Scientist: The target is tRNA 5-hydroxyuridine methyltransferase from an Oscillospiraceae bacterium: MDNQITYPYIEEFLNALQVPEDGFLRALEENCRQEDIPAAVRPTARLLYLLAAAKAPKQILEIGTAAGYSALVLYLGSNKQANIITIEKDEERFLMARQNLRSFGALDKVKPICGDAEEVLDTLEGPFDLVFIDAAKGASMRYFEKILDKVKPGSMVVTDNVLYGGRTAAPGEPAHKHRTGVRAMREYLDYLCHEPKFYTAVLPVGDGVAITLIKE

The starting minibinder is: MRFRDALRSYEEAERIPDEDEKIELMARRMREAGLLDPAVGGLTREERRRLFRMQEAIFAHYRRLEAEARR

Predicted complex (target, then binder):
């Protein structure tokens, strides 16, 4: 079962309603779809834009660059003012993203780094006003823990794909091949929602989005 | 504008039927315009094809918008 979060007709309606207004983003989104490269779905991209616009962050961290789509969404949402560090493990995707950022004219503000996120994070000091985590289900807790000394009271952390097609919330024991990822994501969301230092909303937008405010 | 330079590079390459020759022309023009990532030379043939298909898709989109504006 690939997606049990939103009825297909609602998803189609929302996608048709929320086409990227920027022509570069529309073309990049379409090519990512055609080449099977991950990119934030339209409702999530709109949410990221709005968060960047409302928060007006000066420093943004992204874990999971892929082809650079969400980095550009955040860049545009910040009115091109934010400095953005974005981390991608896969060298081919990293080079695609860097070429896309160069073609867009964003490299003066958006700095892609190729490497394992845990290792790259050890080289970064912050503080970051906004963090976007779009990474493997088993790694979100570890990345969140590593960014805690790199954020400040008022920082926001957004984690994408927290519902794993609905599997995170499904009753009963997860299927064997999904067990580790589902358990890790459940633990992560429980932590985000119940730790007194955080205030978290978990929303059924796209494949699920957790939005966490670091209090104080 | 750098984007306009890239669009012109795509226009020159579009008529070339052989994909590898098209990519080499696009790469040369983008490099001359300062728009090509220097590390592209280290990619495999298939990685280069995927990268340039993405660039081609972006430029084709803007070319379509420009043609519509002229109607």
């Amino acid at each position: 079962m690939d997606n049990q979060i939103t009825y297909p007709y609602i998803e189609e309606f929302l996608n048709a309603l929320q086409v990227p207004e920027d022509g570069f983003l529309r073309a990049l989104e379409e090519n990512c779809r055609q080449e099977d490269i991950p990119a934030a779905v339209r409702p999530t991209a709109r949410l990221l834009y709005l968060l960047a616009a409302a928060k007006a962050p000066k420093q943004i961290l992204e874990i999971g660059t892929a082809a650079g789509y969400s980095a550009l969404v955040l860049y545009l949402g910040s009115n091109k003012q934010a400095n953005i560090i974005t981390i991608e493990k896969d060298e081919e995707r990293f080079l695609m993203a860097r070429q896309n950022l160069r073609s867009f004219g964003a490299l003066d503000k958006v700095k892609p780094i190729c490497g394992d996120a845990e290792e790259v994070l050890d080289t970064l000091e912050g503080p970051f006003d906004l963090v976007f985590i779009d990474a493997a289900k088993g790694a979100s807790m570890r990345y969140f823990e590593k960014i805690l000394d790199k954020v400040k009271p008022g920082s926001m952390v957004v984690t994408d794909n927290v519902l794993y097609g609905g599997r995170t919330a499904a009753p009963g024991e997860p299927a064997h091949k999904h067990r580790t990822g589902v358990r890790a994501m459940r633990e992560y969301l429980d932590y985000l929602c119940h730790e007194p230092k955080f205030y978290t909303a978990v929303l059924p937008v796209g494949d699920g989005v957790a939005i966490t405010l670091i209090k104080e | 504008m750098r984007f306009r330079d890239a669009l012109r590079s795509y226009e020159e390459a579009e008529r070339i039927p052989d994909e590898d020759e098209k990519i080499e022309l696009m790469a040369r023009r983008m490099r001359e315009a300062g728009l090509l990532d220097p590390a592209v030379g280290g990619l495999t043939r298939e990685e280069r094809r995927r990268l340039f298909r993405m660039q081609e898709a972006i430029f084709a989109h803007y070319r379509r918008l420009e043609a519509e504006a002229r109607r």

All structures and outcomes here are computed predictions, not measurements.

Suppose someone swaps E47K and I58F into the binder. Is that a predicted upgrade for binding?

Colleague: No, a large downgrade. On binder helix 4, K47 removes a like-charge pairing with target E92, which looks helpful. F58 keeps the isoleucine's contacts with target F24 and A27 and adds L28 and N100, but binder M54 loses target L28, A67 and N100. The ring may crowd its neighbor, though neither swap is isolated. The starting design stays the template.

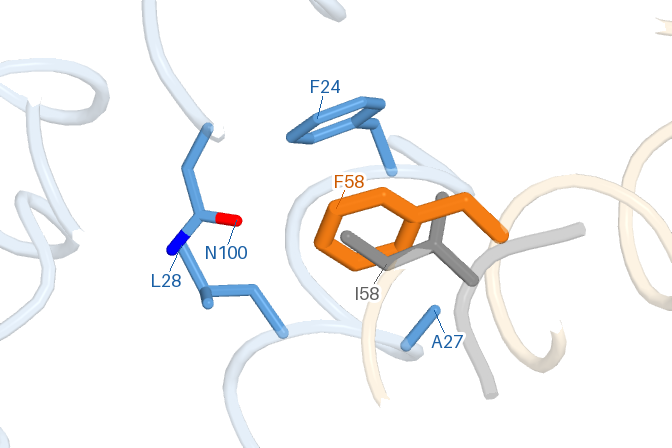
I58F with target F24, A27, L28 and N100, showing the old side chain in gray, the new one in orange and target residues in blue. In every panel, a dashed line is a polar contact in that particular model; some don't hold up in repeat predictions, and the text doesn't count them.

Scientist: What's your best estimate of whether L35Y with E47Y strengthens, weakens or preserves binding?

Colleague: Weakens, by this estimate. Binder loop residue 35 trades a backbone hydrogen bond to target Q99 for hydrogen bonds to S103. Y47 lies against target E92 and M96, but binder R50 loses its salt bridge to E92, and binder M54 loses some packing. The new contacts apparently don't repay those losses, so the template stays.

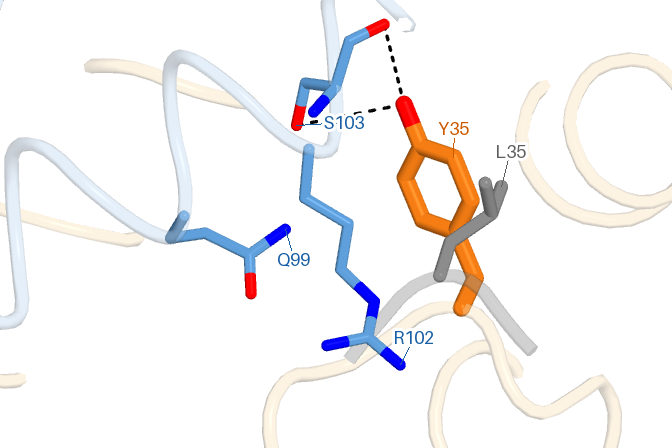
L35Y with target Q99, R102 and S103.

Scientist: Should Q55S with L65W go into the affinity-maturation round?

Colleague: No; the pair is predicted to undermine binding badly, and the binder has no reliable placement. In the template, Q55 on helix 4 rests against target Q99 and hydrogen-bonds to N100 and S103, while L65 makes no lasting contact. Serine may be too short for those bonds, but the bulky tryptophan could also be responsible.

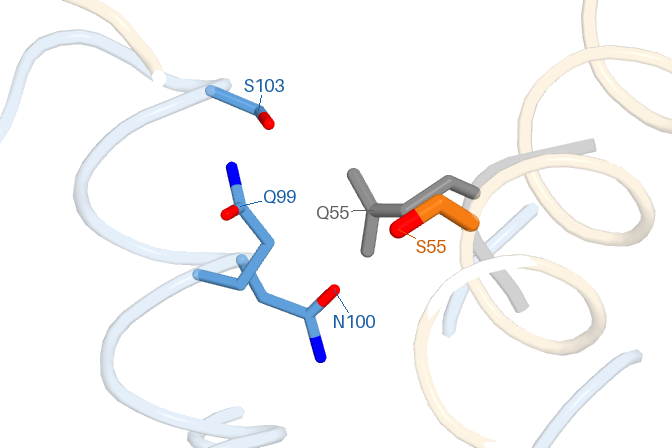
Q55S with target Q99, N100 and S103.

Scientist: How do M54Q and F59M affect the thermodynamic favorability of binding?

Colleague: It goes down sharply in the prediction, again without a trustworthy pose. Binder M54 normally nestles among target L28, N31, A67 and N100. Binder F59 has no stable target contact, but might support the binder's own fold. This design can't separate the two effects, and we keep the template.

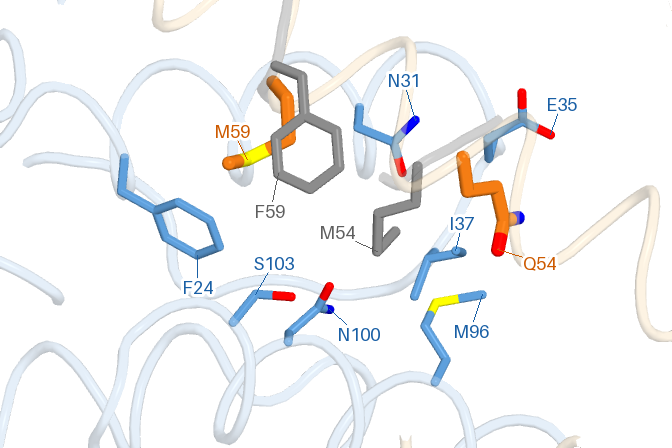
M54Q and F59M with target F24, N31, E35, I37, M96, N100 and S103.

Scientist: What's the likely effect of M54Q with A57G?

Colleague: Likely a gain in binding, and this becomes the template. Q54 gives up the methionine's packing, hydrogen-bonds through its amide to target N31 and meets M96. Position 57, also on helix 4, goes from grazing target A27 and N31 to grazing only N31. Binder F3 now reaches target F24, so losing the methyl group may let the binder settle differently. Glutamine is evidently acceptable at 54, which suggests the previous failure involves F59M or the absence of A57G.

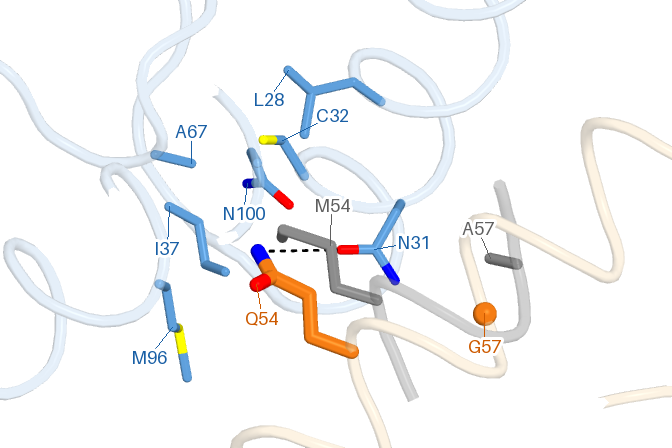
M54Q and A57G with target L28, N31, C32, I37, A67, M96 and N100.

Scientist: Suppose we swap in F3Y and H61I. Is that an upgrade?

Colleague: Yes, a predicted upgrade, and both carry forward. On binder helix 1, Y3 keeps the contact with target F24 and adds S103, a polar neighbor that may suit its hydroxyl. On helix 4, I61 covers target A27, E30 and N31 as the histidine does, but drops a hydrogen bond to Q34. Nonpolar coverage may be enough there, though neither swap can take the credit alone.

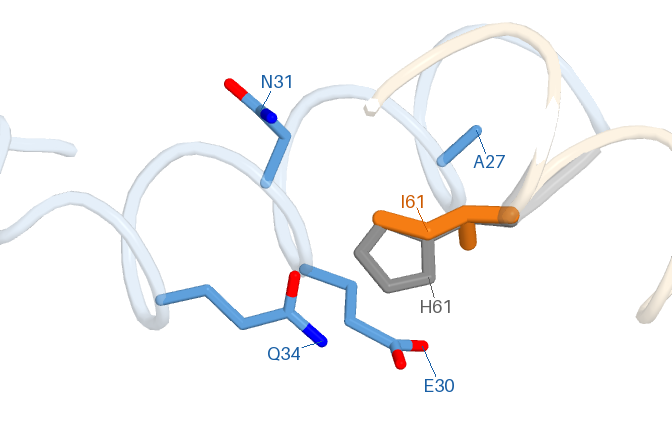
H61I with target A27, E30, N31 and Q34.

Scientist: Would you estimate that R2D with L43P strengthens, weakens or preserves binding?

Colleague: Weakens it greatly, by this estimate. Binder position 2 goes from no regular contact to brushing target S103 and F104, while P43 loses the leucine's light touch on target L95. Binder L35 loses its backbone hydrogen bond to target Q99, and binder D37 its salt bridge to R98. Proline restricts the backbone and may distort the binder's loop region. The template stays.

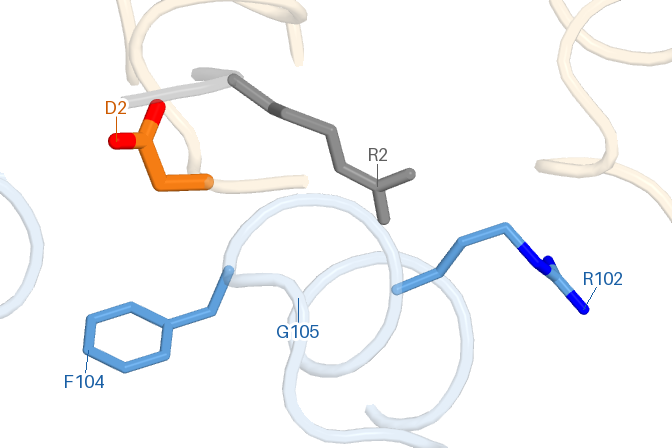
R2D with target R102, F104 and G105.

Scientist: Do M30T and L36R belong in the affinity-maturation round?

Colleague: No; they seem to undermine predicted binding severely. Position 30, on binder helix 2, shifts from skimming target Q99 to skimming R102. Loop position 36 loses its faint contact with both, and binder L35 and D37 lose their backbone hydrogen bonds to Q99. The original hydrophobic side chains may hold the loop in shape, and arginine may be unwelcome near target R102.

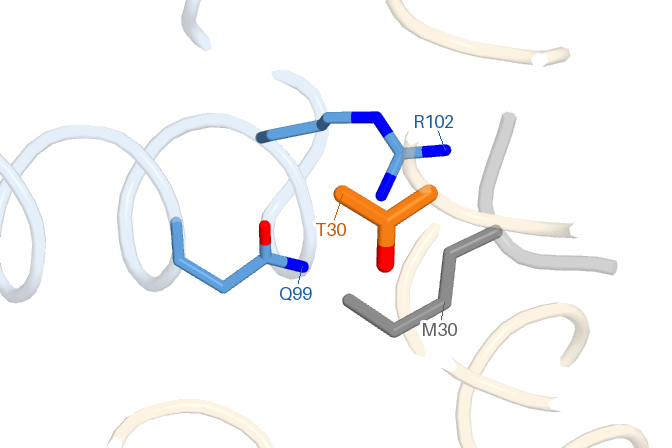
M30T with target Q99 and R102, with the old binder laid onto the new pose.

Scientist: What happens to the favorability of binding with I58S and Y62W?

Colleague: It's predicted to fall steeply, with no dependable pose. In the template, I58 sits against target F24 and N31, and Y62 covers G23, F24 and A27. Serine removes hydrophobic surface, while tryptophan may not fit so close to the target helix. Either could spoil this patch, so neither is kept.

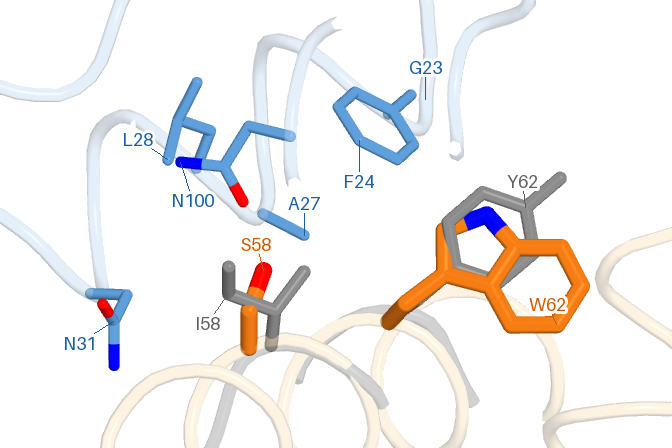
I58S and Y62W with target G23, F24, A27, L28, N31 and N100.

Scientist: What's the likely effect of L36F with A39E?

Colleague: Likely a large loss in binding. F36, like the leucine, only grazes target Q99 and R102. On binder helix 3, E39 turns a marginal contact with target L95 and R98 into a salt bridge with R98, while binder L51 loses target Q99. The contacts don't readily explain so large a drop, and the template stands.

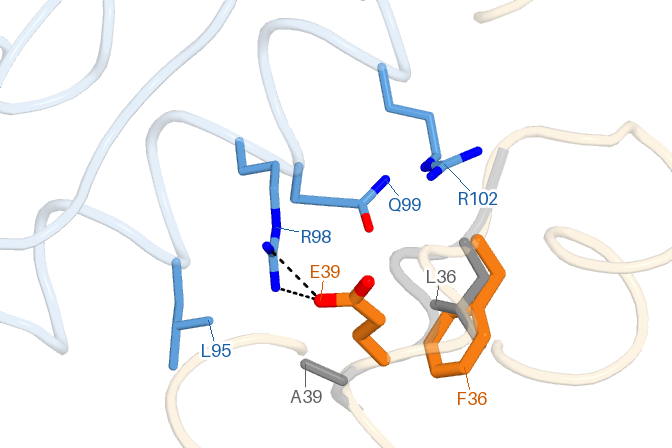
A39E and L36F with target L95, R98, Q99 and R102.

Scientist: Suppose someone swaps in D5L and L51F. Is that an upgrade for binding?

Colleague: Yes, a predicted upgrade, making this the template. Binder position 5 stays off the target. On helix 4, F51 keeps the leucine's contacts with target M96 and Q99 and extends to L95. Binder D37 and L43 also close onto L95, and D37 regains a salt bridge to target R102, although binder Q54 loses its hydrogen bond to N31. The larger ring plausibly fills out a hydrophobic patch, but D5L may contribute indirectly.

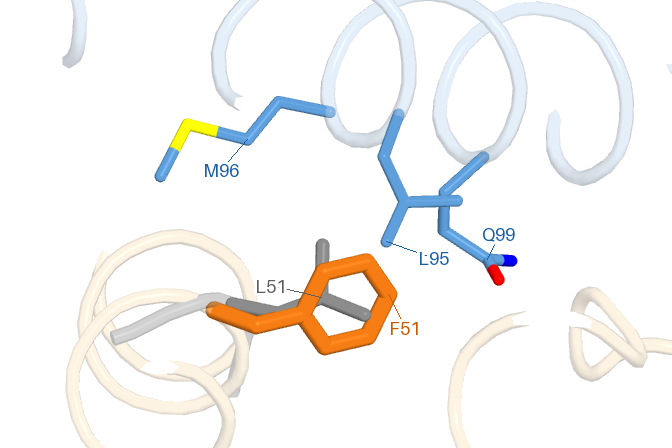
L51F with target L95, M96 and Q99.

Scientist: What's your estimate for E24A with A39L: stronger, weaker or preserved binding?

Colleague: Preserved, by this estimate, so the template stays. Position 24 on binder helix 2 doesn't engage the target in either form. L39 makes firmer contact with target L95 than alanine does, perhaps adding little because binder F51 and L43 already cover it.

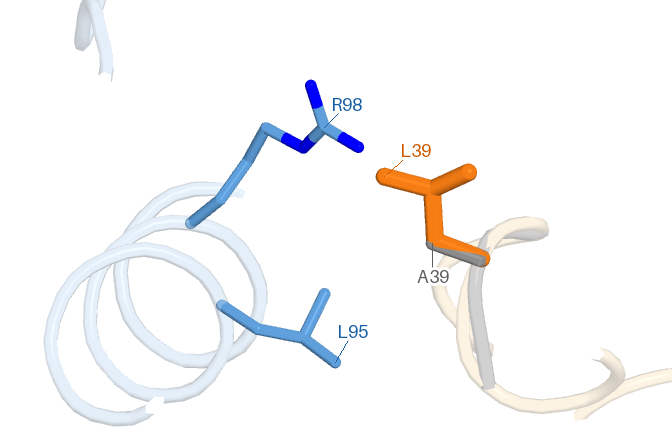
A39L with target L95 and R98.

Scientist: Should L35V with L43M go into affinity maturation?

Colleague: Optional; predicted binding seems unaffected, and they aren't carried forward. V35 keeps the hydrogen bond to target Q99, which uses the binder's backbone. M43 leans on target L95 as leucine does, although binder D37 and F51 lose that contact. These similar hydrophobic residues appear to be adequate substitutes.

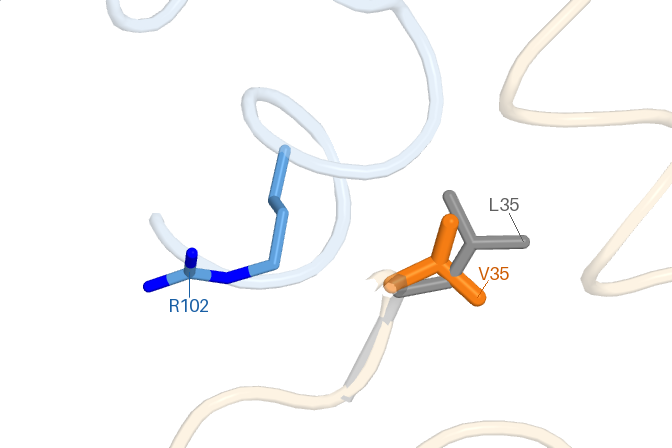
L35V with target R102.

Scientist: How do A39L and A60E affect the favorability of binding?

Colleague: It's essentially unaffected in the prediction. This time L39 only skims target L95 and R98, like the alanine, so its firmer contact isn't consistent. Position 60 on binder helix 4 stays clear of the target. The template is unchanged.

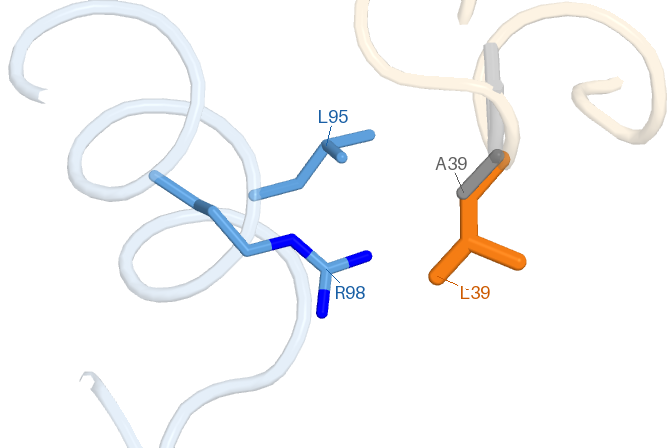
A39L with target L95 and R98.

Scientist: What's the likely effect of E14R with A60E?

Colleague: Likely no real change in binding, so neither is adopted. Position 14 on binder helix 1 and position 60 have no persistent target contact before or after, which probably explains why altering their charges matters so little.

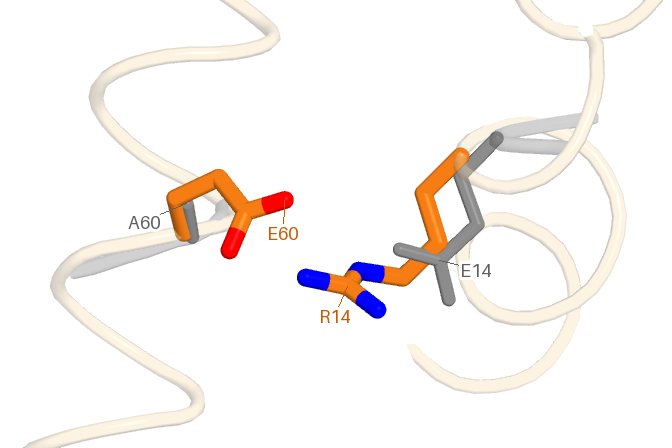
E14R and A60E, with no target residue close enough to be drawn.

Scientist: Suppose we swap in L35V and G41D. Is that an upgrade?

Colleague: No, more of a wash in predicted binding. V35 again retains its backbone hydrogen bond to target Q99, and position 41 on binder helix 3 remains out of contact. Binder I58 picks up target L28 without evident benefit. The template stays.

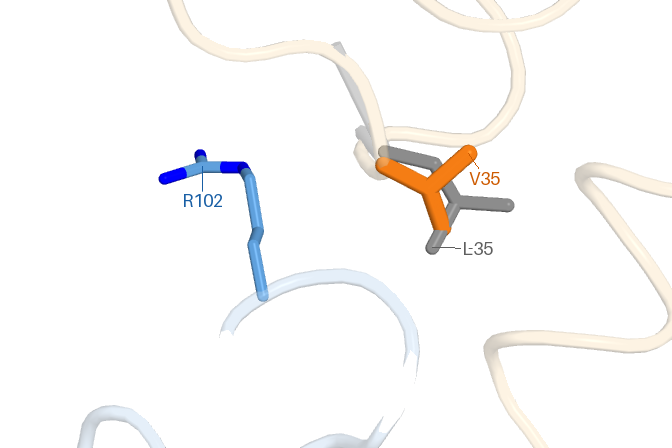
L35V with target R102.

Scientist: Which design is best overall?

Colleague: The template carrying F3Y, D5L, L51F, M54Q, A57G and H61I. It has a confidently modeled interface and is predicted to bind far better than the start: MRYRLALRSYEEAERIPDEDEKIELMARRMREAGLLDPAVGGLTREERRRFFRQQEGIFAIYRRLEAEARR

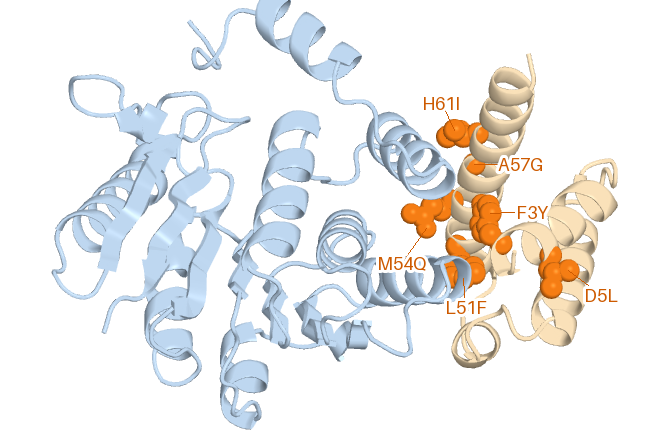
The final complex, with the target pale blue, the binder pale orange and side chains that differ from the start as orange spheres.

Scientist: So what does this target want from a binder?

Colleague: The predictions favor a binder helix lying across two target helices. Against the target stretch from G23 to N31, they favor aromatic Y3 and Y62 and aliphatic I58, I61 and L65, with binder R64 pairing with target E30.

On the other target helix, they favor aromatic F51 over L95, M96 and Q99, and leucine or methionine at binder 43 against L95. Binder Q54 meets M96, and is favored together with G57. Binder Q55 supplies an amide for target N100, and R50 a positive charge for E92. The binder's loop offers backbone hydrogen bonds from 35 and 37 to target Q99, with leucine or valine at 35 and acidic D37 facing R98 and R102.

Because the swaps come in pairs, the cautions are tentative. The predictions disfavor designs that resize I58, shorten Q55, replace F59, put tyrosine at 35 or proline at 43, or disturb M30 and L36. An added salt bridge doesn't guarantee a gain, and the swaps at noncontacting binder positions 14, 24, 41 and 60 appear to offer little.